Mutating a minibinder against a Priestia FAD-binding protein

The target is an FAD-binding PCMH-type domain-containing protein from Priestia.

Target sequence: MMINEAMTSTPYVWMPNTIIEALDMKRKLGLKAEFIAGGTFLQIQWEKSGEMPKHLISLENITELTGITECEEKELSIRLGSLSTLSHCLKNALIKKYAPLLQEALREIGCVSVRNRGTIGGNIAGVYGDLLPLLVALDAEIEVFTPKGYERKKIVKWLEERKLNRIYEEIVTAIYLKKQYEATFYQKVGGREAFTLSTLTVAGYIEKDKEEIKEVRLVTGYANNETKRLFDCEDWIKRKVGRREDLRSLKEKVKKEFRPHTDAIASGTYRQKLACNIIEEKVHKILFGEKMKEEGL

Starting binder sequence: DDIDSDDDDDGGKRVSIYRWFAREIAKRRGEELTPAEERARARKARTVHKRFMASGDRSMDRLFALVEAAVQ

Here is the predicted structure of the unmutated complex.
């Protein structure tokens, strides 16, 4: 049955000036309220009603959520405030110097107008979250504000917690990146038109000391927040791959571990095939150099 | 008129989404709007929103872009 049409009430945008006010508004307004990050909207999947949320809480007036700064607490790290636009991140000198893979990935996201409006926090929390696989591969930390105060944790742990428990009362405040010089890759497959979801995003990080593989992170993502680390593939590469020929099994390992859903954008089988091919090619290149072009296969 | 009603009861902490669209677009273009101009743009944003919902699309960013294009 349709909802009462007298409820064609106008959605409202709430404009808190502090992070505490923003969280308090979310608590009072409940599940009918969604955050929007600065001058852009989080991708909000309107539930069964098919209507816009009645309440939007804009974070645009909360100055602590802005800025890209060098973090001095450990190794050279960068703090990205969650309201930093993707375009600002793309042009930022600290990101160019210390996180060039992020800059490369940002060139793949949408068009100029999408990047000028989208924010790092919105990308992480929203349907466009195709930076999330890269952030997981870079072992990023996420800072959130909750009723318990500020918490900072590995982004992979943050993702795990969201799968186990829905957390409604949190605001992403910042992302922290460590300096990254190890071999990394990022590839987005999908339409380049504005406002389209990626078919598949793949990101990776491999740390190798001479012949020994010290660390592997392989991450897939597609559609609405389906970011996943391929732990079995990672462990297998670290423990069983010593020679080029050992990688022959990699595609089958990826196929076994990565089983994406079919939706309107792409079949699960197609996404799986893309992931297998991309990961095998990128891992081979990092560990053993470019593959020779195969004849007649 | 629901576009005008938020002036009566907002306490300065909220605005209608259509007025918010009008203000945000003006800000990005470096424009200052009279109250009448703001209401006119908000009404256009409402029209765009209704058409957008009929399309089945649910992306708030795409809605904003359509409103932005429709407002000059």
């Amino acid at each position: 049955m349709m909802i009462n049409e007298a409820m064609t009430s106008t959605p409202y945008v709430w404009m808190p000036n502090t992070i505490i006010e923003a969280l308090d508004m979310k608590r009072k307004l409940g599940l009918k309220a969604e955050f929007i990050a600065g001058g852009t909207f989080l991708q909000i999947q309107w539930e069964k009603s098919g209507e816009m949320p009645k309440h939007l809480i804009s974070l645009e007036n909360i100055t602590e959520l802005t800025g890209i700064t060098e973090c001095e607490e450990k190794e050279l790290s960068i703090r990205l405030g969650s309201l930093s636009t993707l375009s600002h991140c793309l042009k930022n000198a600290l990101i160019k110097k210390y996180a060039p893979l992020l800059q490369e990935a940002l060139r793949e996201i949408g068009c100029v107008s999408v990047r000028n409006r989208g924010t790092i926090g919105g990308n992480i929390a929203g349907v466009y979250g195709d930076l999330l696989p890269l952030l997981v591969a870079l072992d990023a930390e996420i800072e959130v504000f909750t009723p318990k105060g500020y918490e900072r944790k590995k982004i992979v742990k943050w993702l795990e917690e969201r799968k186990l428990n829905r957390i409604y009362e949190e605001i992403v405040t910042a992302i922290y990146l460590k300096k990254q010089y190890e071999a990394t890759f990022y590839q987005k497959v999908g339409g380049r038109e504005a406002f389209t979801l990626s078919t598949l995003t793949v990101a990776g990080y491999i740390e190798k000391d001479k012949e020994e593989i010290k660390e592997v992170r392989l991450v897939t993502g597609y559609a609405n927040n389906e970011t996943k680390r391929l732990f079995d593939c990672e462990d297998w590469i670290k423990r069983k791959v010593g020679r080029r020929e050992d990688l022959r099994s990699l595609k089958e390992k990826v196929k076994k571990e990565f089983r994406p859903h079919t939706d309107a954008i792409a079949s699960g089988t197609y996404r799986q095939k893309l992931a297998c091919n991309i990961i095998e090619e990128k891992v081979h290149k990092i560990l053993f150099g470019e593959k020779m072009k195969e004849e007649g296969l | 008129d629901d576009i005008d009603s938020d002036d009566d009861d907002d306490g300065g902490k909220r605005v209608s989404i259509y007025r918010w669209f009008a203000r945000e677009i003006a800000k990005r273009r470096g424009e200052e709007l009279t109250p009448a101009e703001e209401r006119a743009r908000a009404r256009k944003a409402r029209t765009v929103h209704k058409r957008f919902m009929a399309s089945g699309d649910r992306s708030m960013d795409r809605l904003f872009a359509l409103v932005e294009a429709a407002v000059q």

All structures and binding effects here are a computer model's estimates, not measurements.

1. Is the binder stronger, weaker or unchanged after mutating isoleucine 17 to valine and alanine 65 to lysine? Ile17 rests against target Pro11, Val13, Met52 and Leu56, while Ala65 grazes target Arg117. No change is predicted, so the parent sequence stays. Val17 loses Leu56 but keeps the backbone hydrogen bond to Pro11, which may matter more. Lys65 brings a positive charge near Arg117, apparently at little cost.

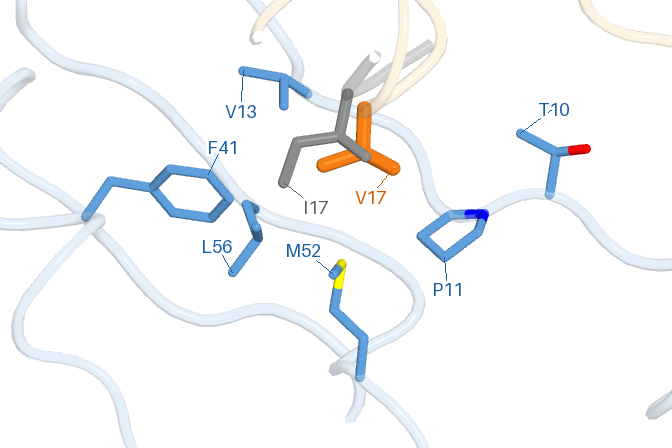
Isoleucine 17 to valine near target Pro11, Val13, Met52 and Leu56, with the old side chain gray, the new one orange and target residues blue. Throughout, dashed lines are the polar contacts of just the one model drawn; the discussion ignores those that don't recur across predictions.

2. Is mutating tyrosine 18 to phenylalanine and phenylalanine 21 to tyrosine likely to hurt the interaction? These binder rings lie against target Thr10 and Phe41, respectively. Yes, the pair is predicted to hurt it and is dropped. Phe18 still meets Thr10 and binder Lys50 reaches target Met7, but Tyr21 has no lasting contact. Its added hydroxyl may suit the nonpolar surface of Phe41 poorly, though either mutation could be responsible.

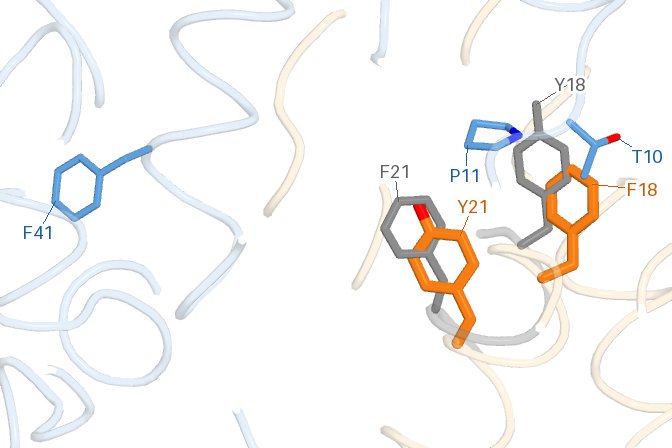
Tyrosine 18 to phenylalanine and phenylalanine 21 to tyrosine, with target Thr10, Pro11 and Phe41.

3. What does mutating histidine 49 to tyrosine and methionine 60 to tryptophan do to binding? Both binder residues touch target Met52, and Met60 also meets target Phe41 and Trp46. It enhances predicted binding, and this design becomes the parent sequence. Tyr49 settles on target Pro11, while Trp60 lies against target Gly39, Trp46 and Met52. The larger rings plausibly bury more nonpolar surface, but their contributions cannot be separated.

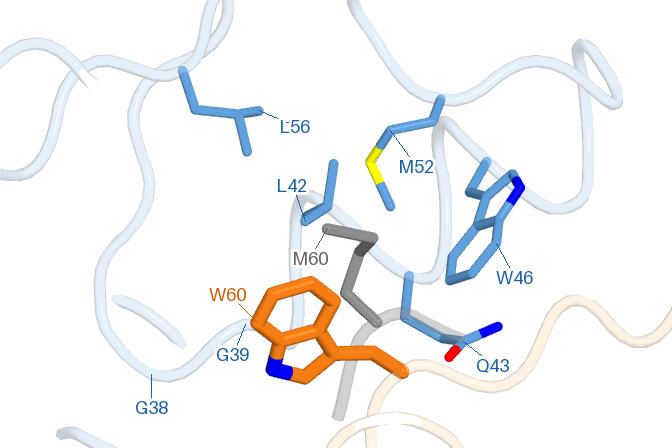
Methionine 60 to tryptophan, with target Gly39, Trp46 and Met52.

4. Is a binder with valine 15 to alanine and aspartate 61 to serine better, worse or tied? Val15 shares a backbone hydrogen bond with target Val13, and Asp61 brushes target Gln43 and Arg117. Worse, by prediction, so neither mutation is kept. Ala15 retains the bond and Ser61 skims Arg117, so the contacts explain little. Alanine may support the binder's strand less well than valine.

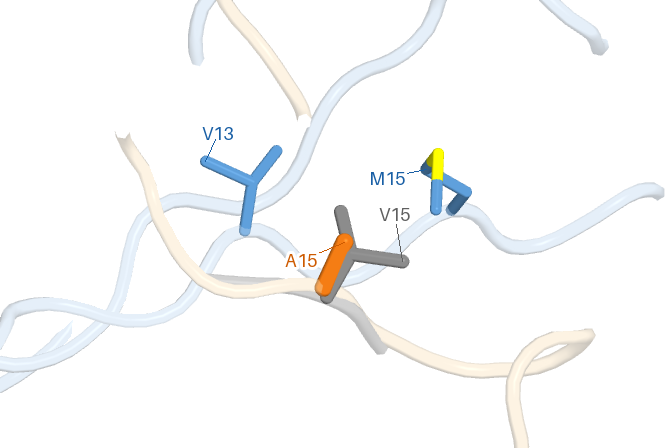
Valine 15 to alanine, with target Val13 and Met15.

5. Does mutating tyrosine 18 to threonine and methionine 53 to tryptophan disrupt the binder's association? Tyr18 leans on target Thr10, and Met53 on target Trp46. Yes, modelled association weakens, and the parent sequence stands. Trp53 adds target Glu51 and Met52, and binder Tyr49 reaches Thr10. However, Thr18 makes no stable contact and binder Trp60 loses Met52, losses that may outweigh the gains.

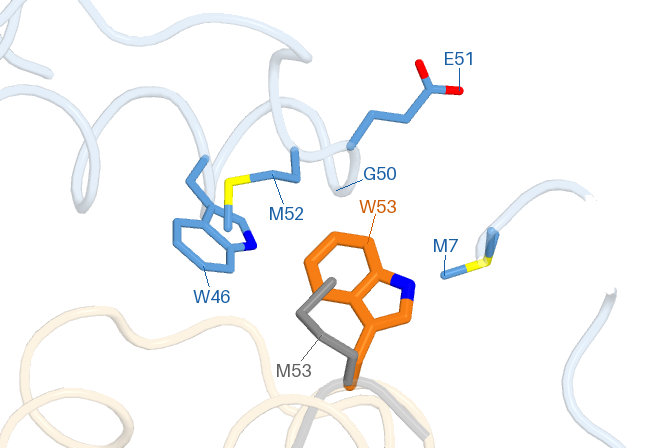
Methionine 53 to tryptophan, with target Trp46, Glu51 and Met52.

6. Is combining phenylalanine 52 to tyrosine with tryptophan 60 to methionine affinity-enhancing, affinity-reducing or neutral? Binder Phe52 grazes target Trp46, while Trp60 contacts target Gly39, Trp46 and Met52. It is computed to be neutral and is not adopted. Tyr52 and Met60 both rest on Trp46. Tyr52 may offset the lost tryptophan, or binder Tyr49 may supply much of the earlier gain.

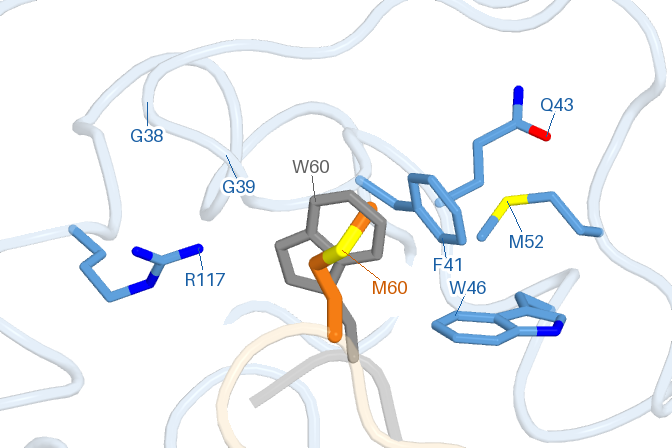
Tryptophan 60 to methionine, with target Gly39, Trp46 and Met52.

7. Do valine 15 to alanine and leucine 63 to alanine give a stronger binder, a weaker one or no change? Val15 pairs with the backbone of target Val13, and Leu63 lightly touches target Trp46. A weaker binder is predicted, and both are discarded. The backbone bond survives, but Ala63 loses contact, binder Tyr49 leaves target Pro11, and binder Arg58 leaves Trp46. Trimming these nonpolar side chains may loosen the fold that positions the others.

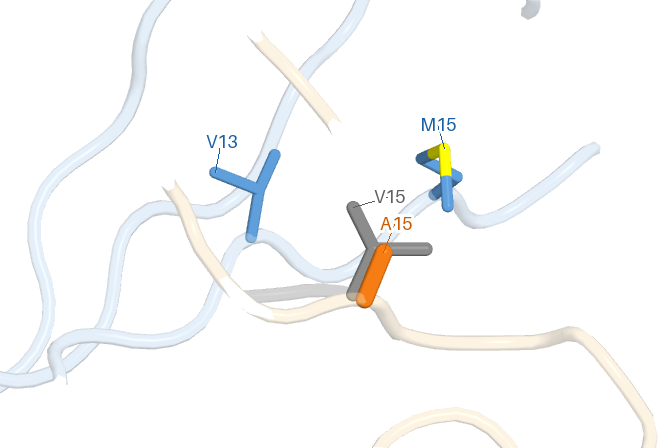
Valine 15 to alanine beside target Val13 and Met15.

8. Would arginine 14 to glutamate and arginine 58 to methionine hurt the interaction? Binder Arg14 lies along target Tyr12 and Trp14, and Arg58 along target Trp46. Yes, they are expected to hurt it, so the parent sequence remains. Met58 keeps Trp46 and adds target Glu47, Gly50 and a backbone hydrogen bond to target Gln43, but Glu14 loses Tyr12. A shorter, negative side chain probably suits those aromatic rings less well than arginine.

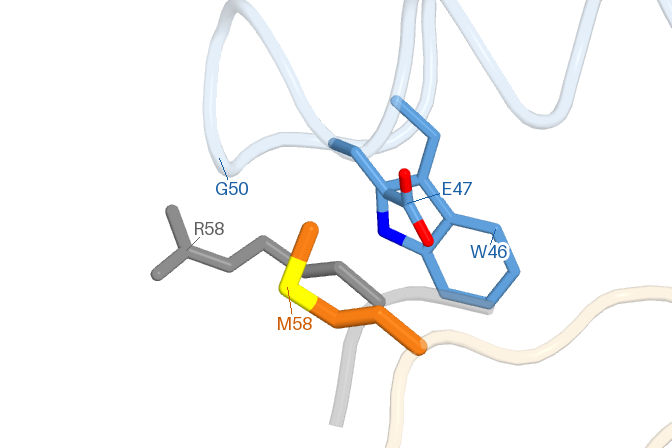
Arginine 58 to methionine, with target Trp46, Glu47 and Gly50.

9. How do tryptophan 20 to phenylalanine and arginine 58 to alanine affect binding? Binder Trp20 nestles against target Val13, Met15 and Ile36 and hydrogen-bonds to target Glu60, while Arg58 touches target Trp46. They leave predicted binding about unchanged and are not retained. Phe20 loses the hydrogen bond but keeps the nonpolar contacts, and Ala58 still meets Trp46. Covering the nonpolar patch seems to be the main role of position 20.

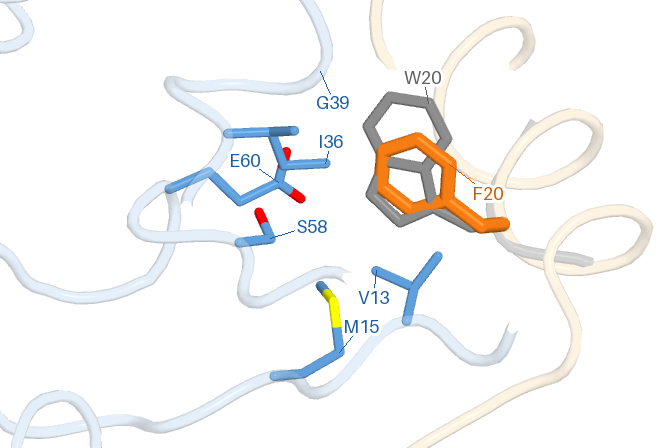
Tryptophan 20 to phenylalanine, with target Val13, Met15, Ile36 and Glu60.

10. Does a binder with glutamate 24 to arginine and aspartate 61 to threonine come out better, worse or tied? Glu24 sits near the likewise negative target Glu60, and Asp61 skims target Gln43 and Arg117. A tie is predicted, leaving the parent sequence in place. Arg24 forms a salt bridge with Glu60, and Thr61 brushes target Gln43 and Phe195. The contacts do not explain why the better charge pairing brings no gain.

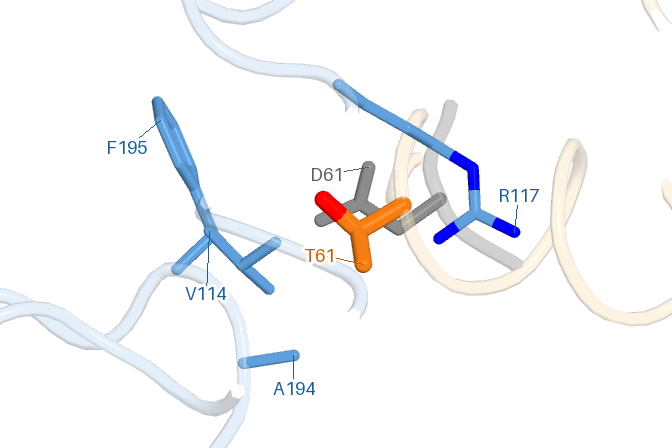
Aspartate 61 to threonine, with target Arg117 and Phe195.

11. Do serine 16 to threonine and glutamate 24 to asparagine disrupt the binder's association? Ser16 only grazes target Thr10, Pro11 and Tyr12, while Glu24 faces target Glu60. No, predicted association improves, and this becomes the parent sequence. Thr16 rests on Thr10, Asn24 hydrogen-bonds to Glu60, and binder Arg28 no longer crowds the positive target Arg117. Added packing and reduced repulsion may both help, though design 10 suggests that removing the acid alone may not suffice.

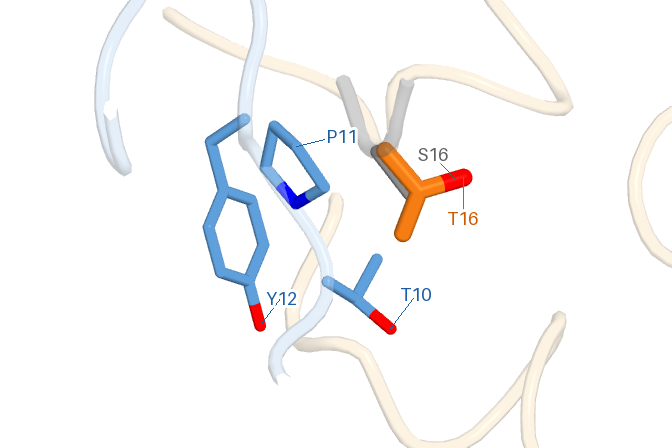
Serine 16 to threonine, with target Thr10, Pro11 and Tyr12.

12. Do lysine 13 to glycine and asparagine 24 to glutamate enhance affinity, reduce it or leave it alone? Binder Lys13 has a backbone hydrogen bond with target Met15, and Asn24 bonds to target Glu60. They reduce computed affinity and are dropped. Gly13 keeps its bond, but like charges meet again at target Glu60 and Arg117. Binder Phe52 and Trp60 lose target Trp46 and Leu42, respectively, and binder Arg58 trades a bond to target Gln43 for one to Gly50. Repulsion and glycine's flexibility could both contribute.

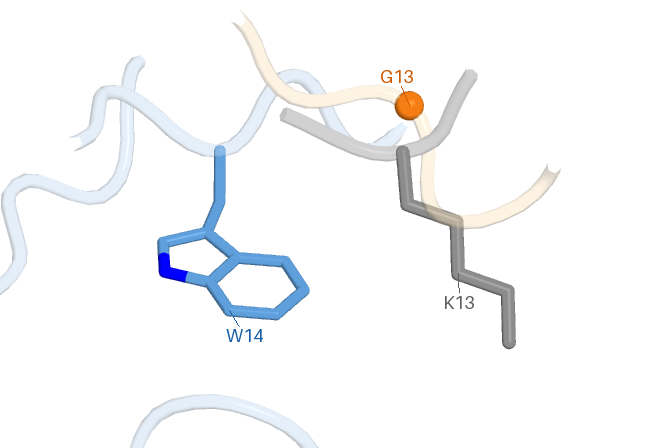
Lysine 13 to glycine, with target Trp14.

13. Is the binder stronger, weaker or unchanged with arginine 14 to aspartate and tyrosine 18 to phenylalanine? Arg14 contacts target Tyr12 and Trp14, while Tyr18 now both touches and hydrogen-bonds to target Thr10. It is predicted to be far weaker, so the parent sequence stays. Both new residues keep the packing, but Phe18 cannot make the hydrogen bond. That loss may compound the cost of placing an acid beside aromatic rings, echoing design 8.

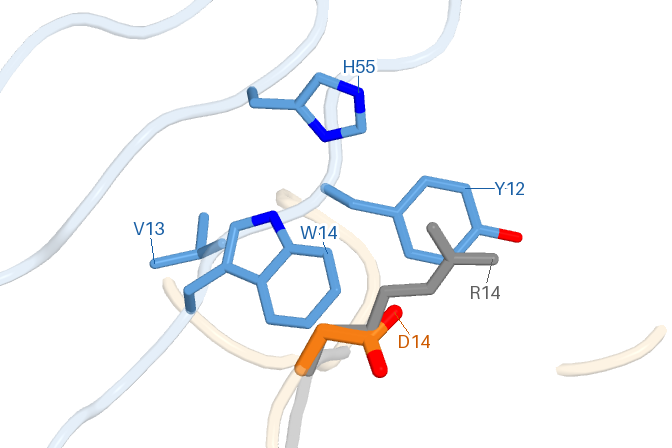
Arginine 14 to aspartate, with target Tyr12, Trp14 and His55.

14. Are arginine 14 to lysine and valine 15 to tyrosine likely to harm the interaction? Binder Arg14 lies on target Tyr12 and Trp14, while Val15 bonds to the backbone of target Val13 and touches target Met15. No, it is expected to stay about the same, and neither is adopted. All these contacts persist. Lysine preserves a long, positive side chain, and tyrosine, like valine, favors strands, which may explain the tolerance.

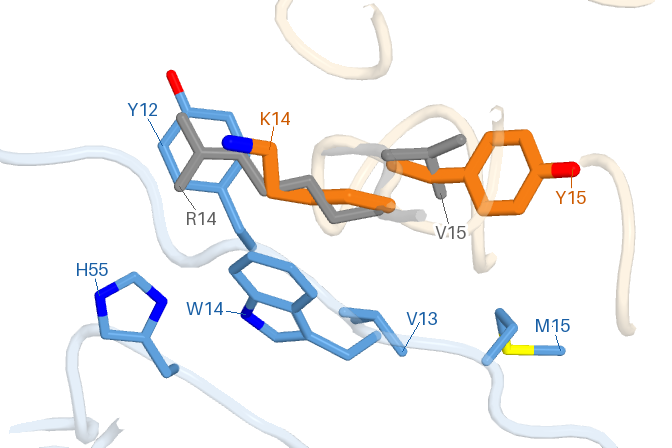
Arginine 14 to lysine and valine 15 to tyrosine, with target Tyr12, Val13, Trp14 and Met15.

15. What happens to binding with aspartate 7 to methionine and tyrosine 49 to methionine? Binder Asp7 skims target Tyr12, and Tyr49 sits on target Pro11. Predicted binding is impaired, and the design is set aside. Met7 finds no steady partner, Met49 shifts to target Met52, and binder Tyr18 loses its hydrogen bond to target Thr10. Binder Ile17, Trp60 and Leu63 gain contacts, but these may not replace a ring lying against proline.

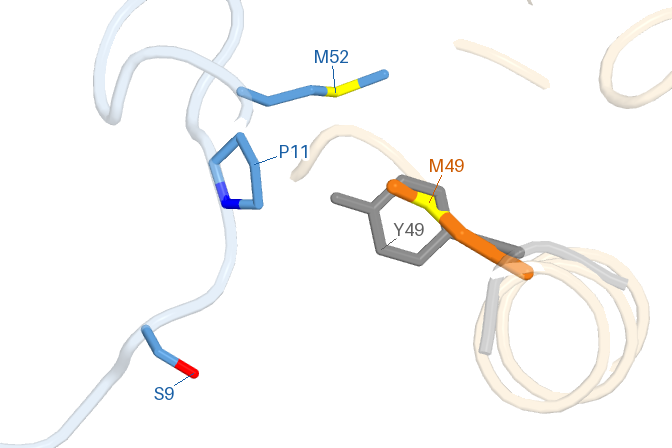
Tyrosine 49 to methionine, with target Ser9, Pro11 and Met52.

16. Do lysine 27 to arginine and arginine 28 to glutamine make the binder better, worse or tied? Lys27 hydrogen-bonds to target Asn61, and Arg28 just reaches target Arg117. The prediction is a tie, so the parent sequence holds. Arg27 forms a salt bridge with target Glu60, Gln28 grazes Arg117, and binder Trp60 loses target Gly39. As in design 10, an ion pair with Glu60 seems to offer little net benefit.

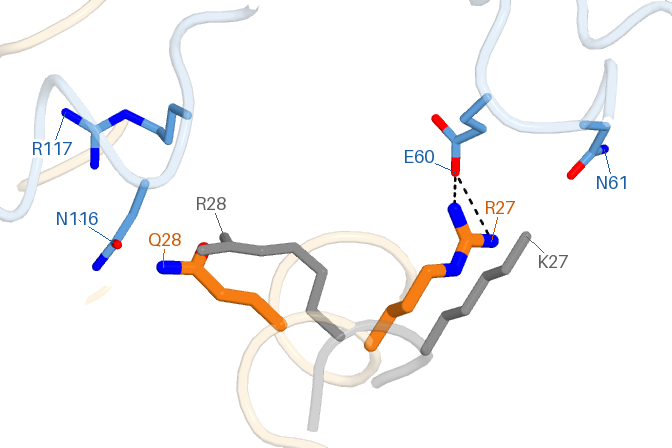
Lysine 27 to arginine and arginine 28 to glutamine, with target Glu60, Asn61 and Arg117.

The best overall is design 11, predicted to bind far better than the start. It carries serine 16 to threonine, glutamate 24 to asparagine, histidine 49 to tyrosine and methionine 60 to tryptophan.

Final binder sequence: DDIDSDDDDDGGKRVTIYRWFARNIAKRRGEELTPAEERARARKARTVYKRFMASGDRSWDRLFALVEAAVQ

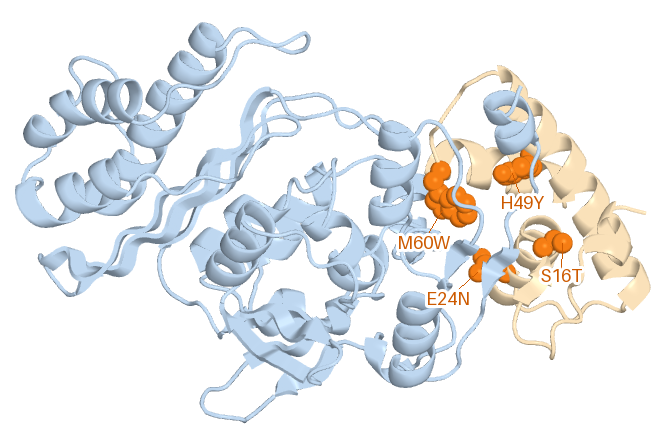
The final complex, with the target pale blue, the binder pale orange and side chains that differ from the start as orange spheres.

What does this target want from a binder? The predictions favor backbone pairing of binder positions 13, 15 and 17 with target Met15, Val13 and Pro11. Around that pairing, they favor arginine or lysine at 14, a strand-forming valine or tyrosine at 15, and Thr16 and Tyr18 against target Thr10.

Aromatic binder residues supply much of the modelled packing: tryptophan or phenylalanine at 20 on target Val13, Met15 and Ile36, Tyr49 on target Pro11, and Phe52 and Trp60 on target Trp46, where Tyr52 with Met60 does about as well. Neutral, polar Asn24 suits target Glu60. Binder Phe64 and Glu68 engage target Arg117, though their importance is untested.

Because the mutations come in pairs, individual effects remain inferences. With that caution, the predictions favor avoiding acids at binder positions 14 and 24, alanine at 15, and the loss of Tyr18 or Tyr49.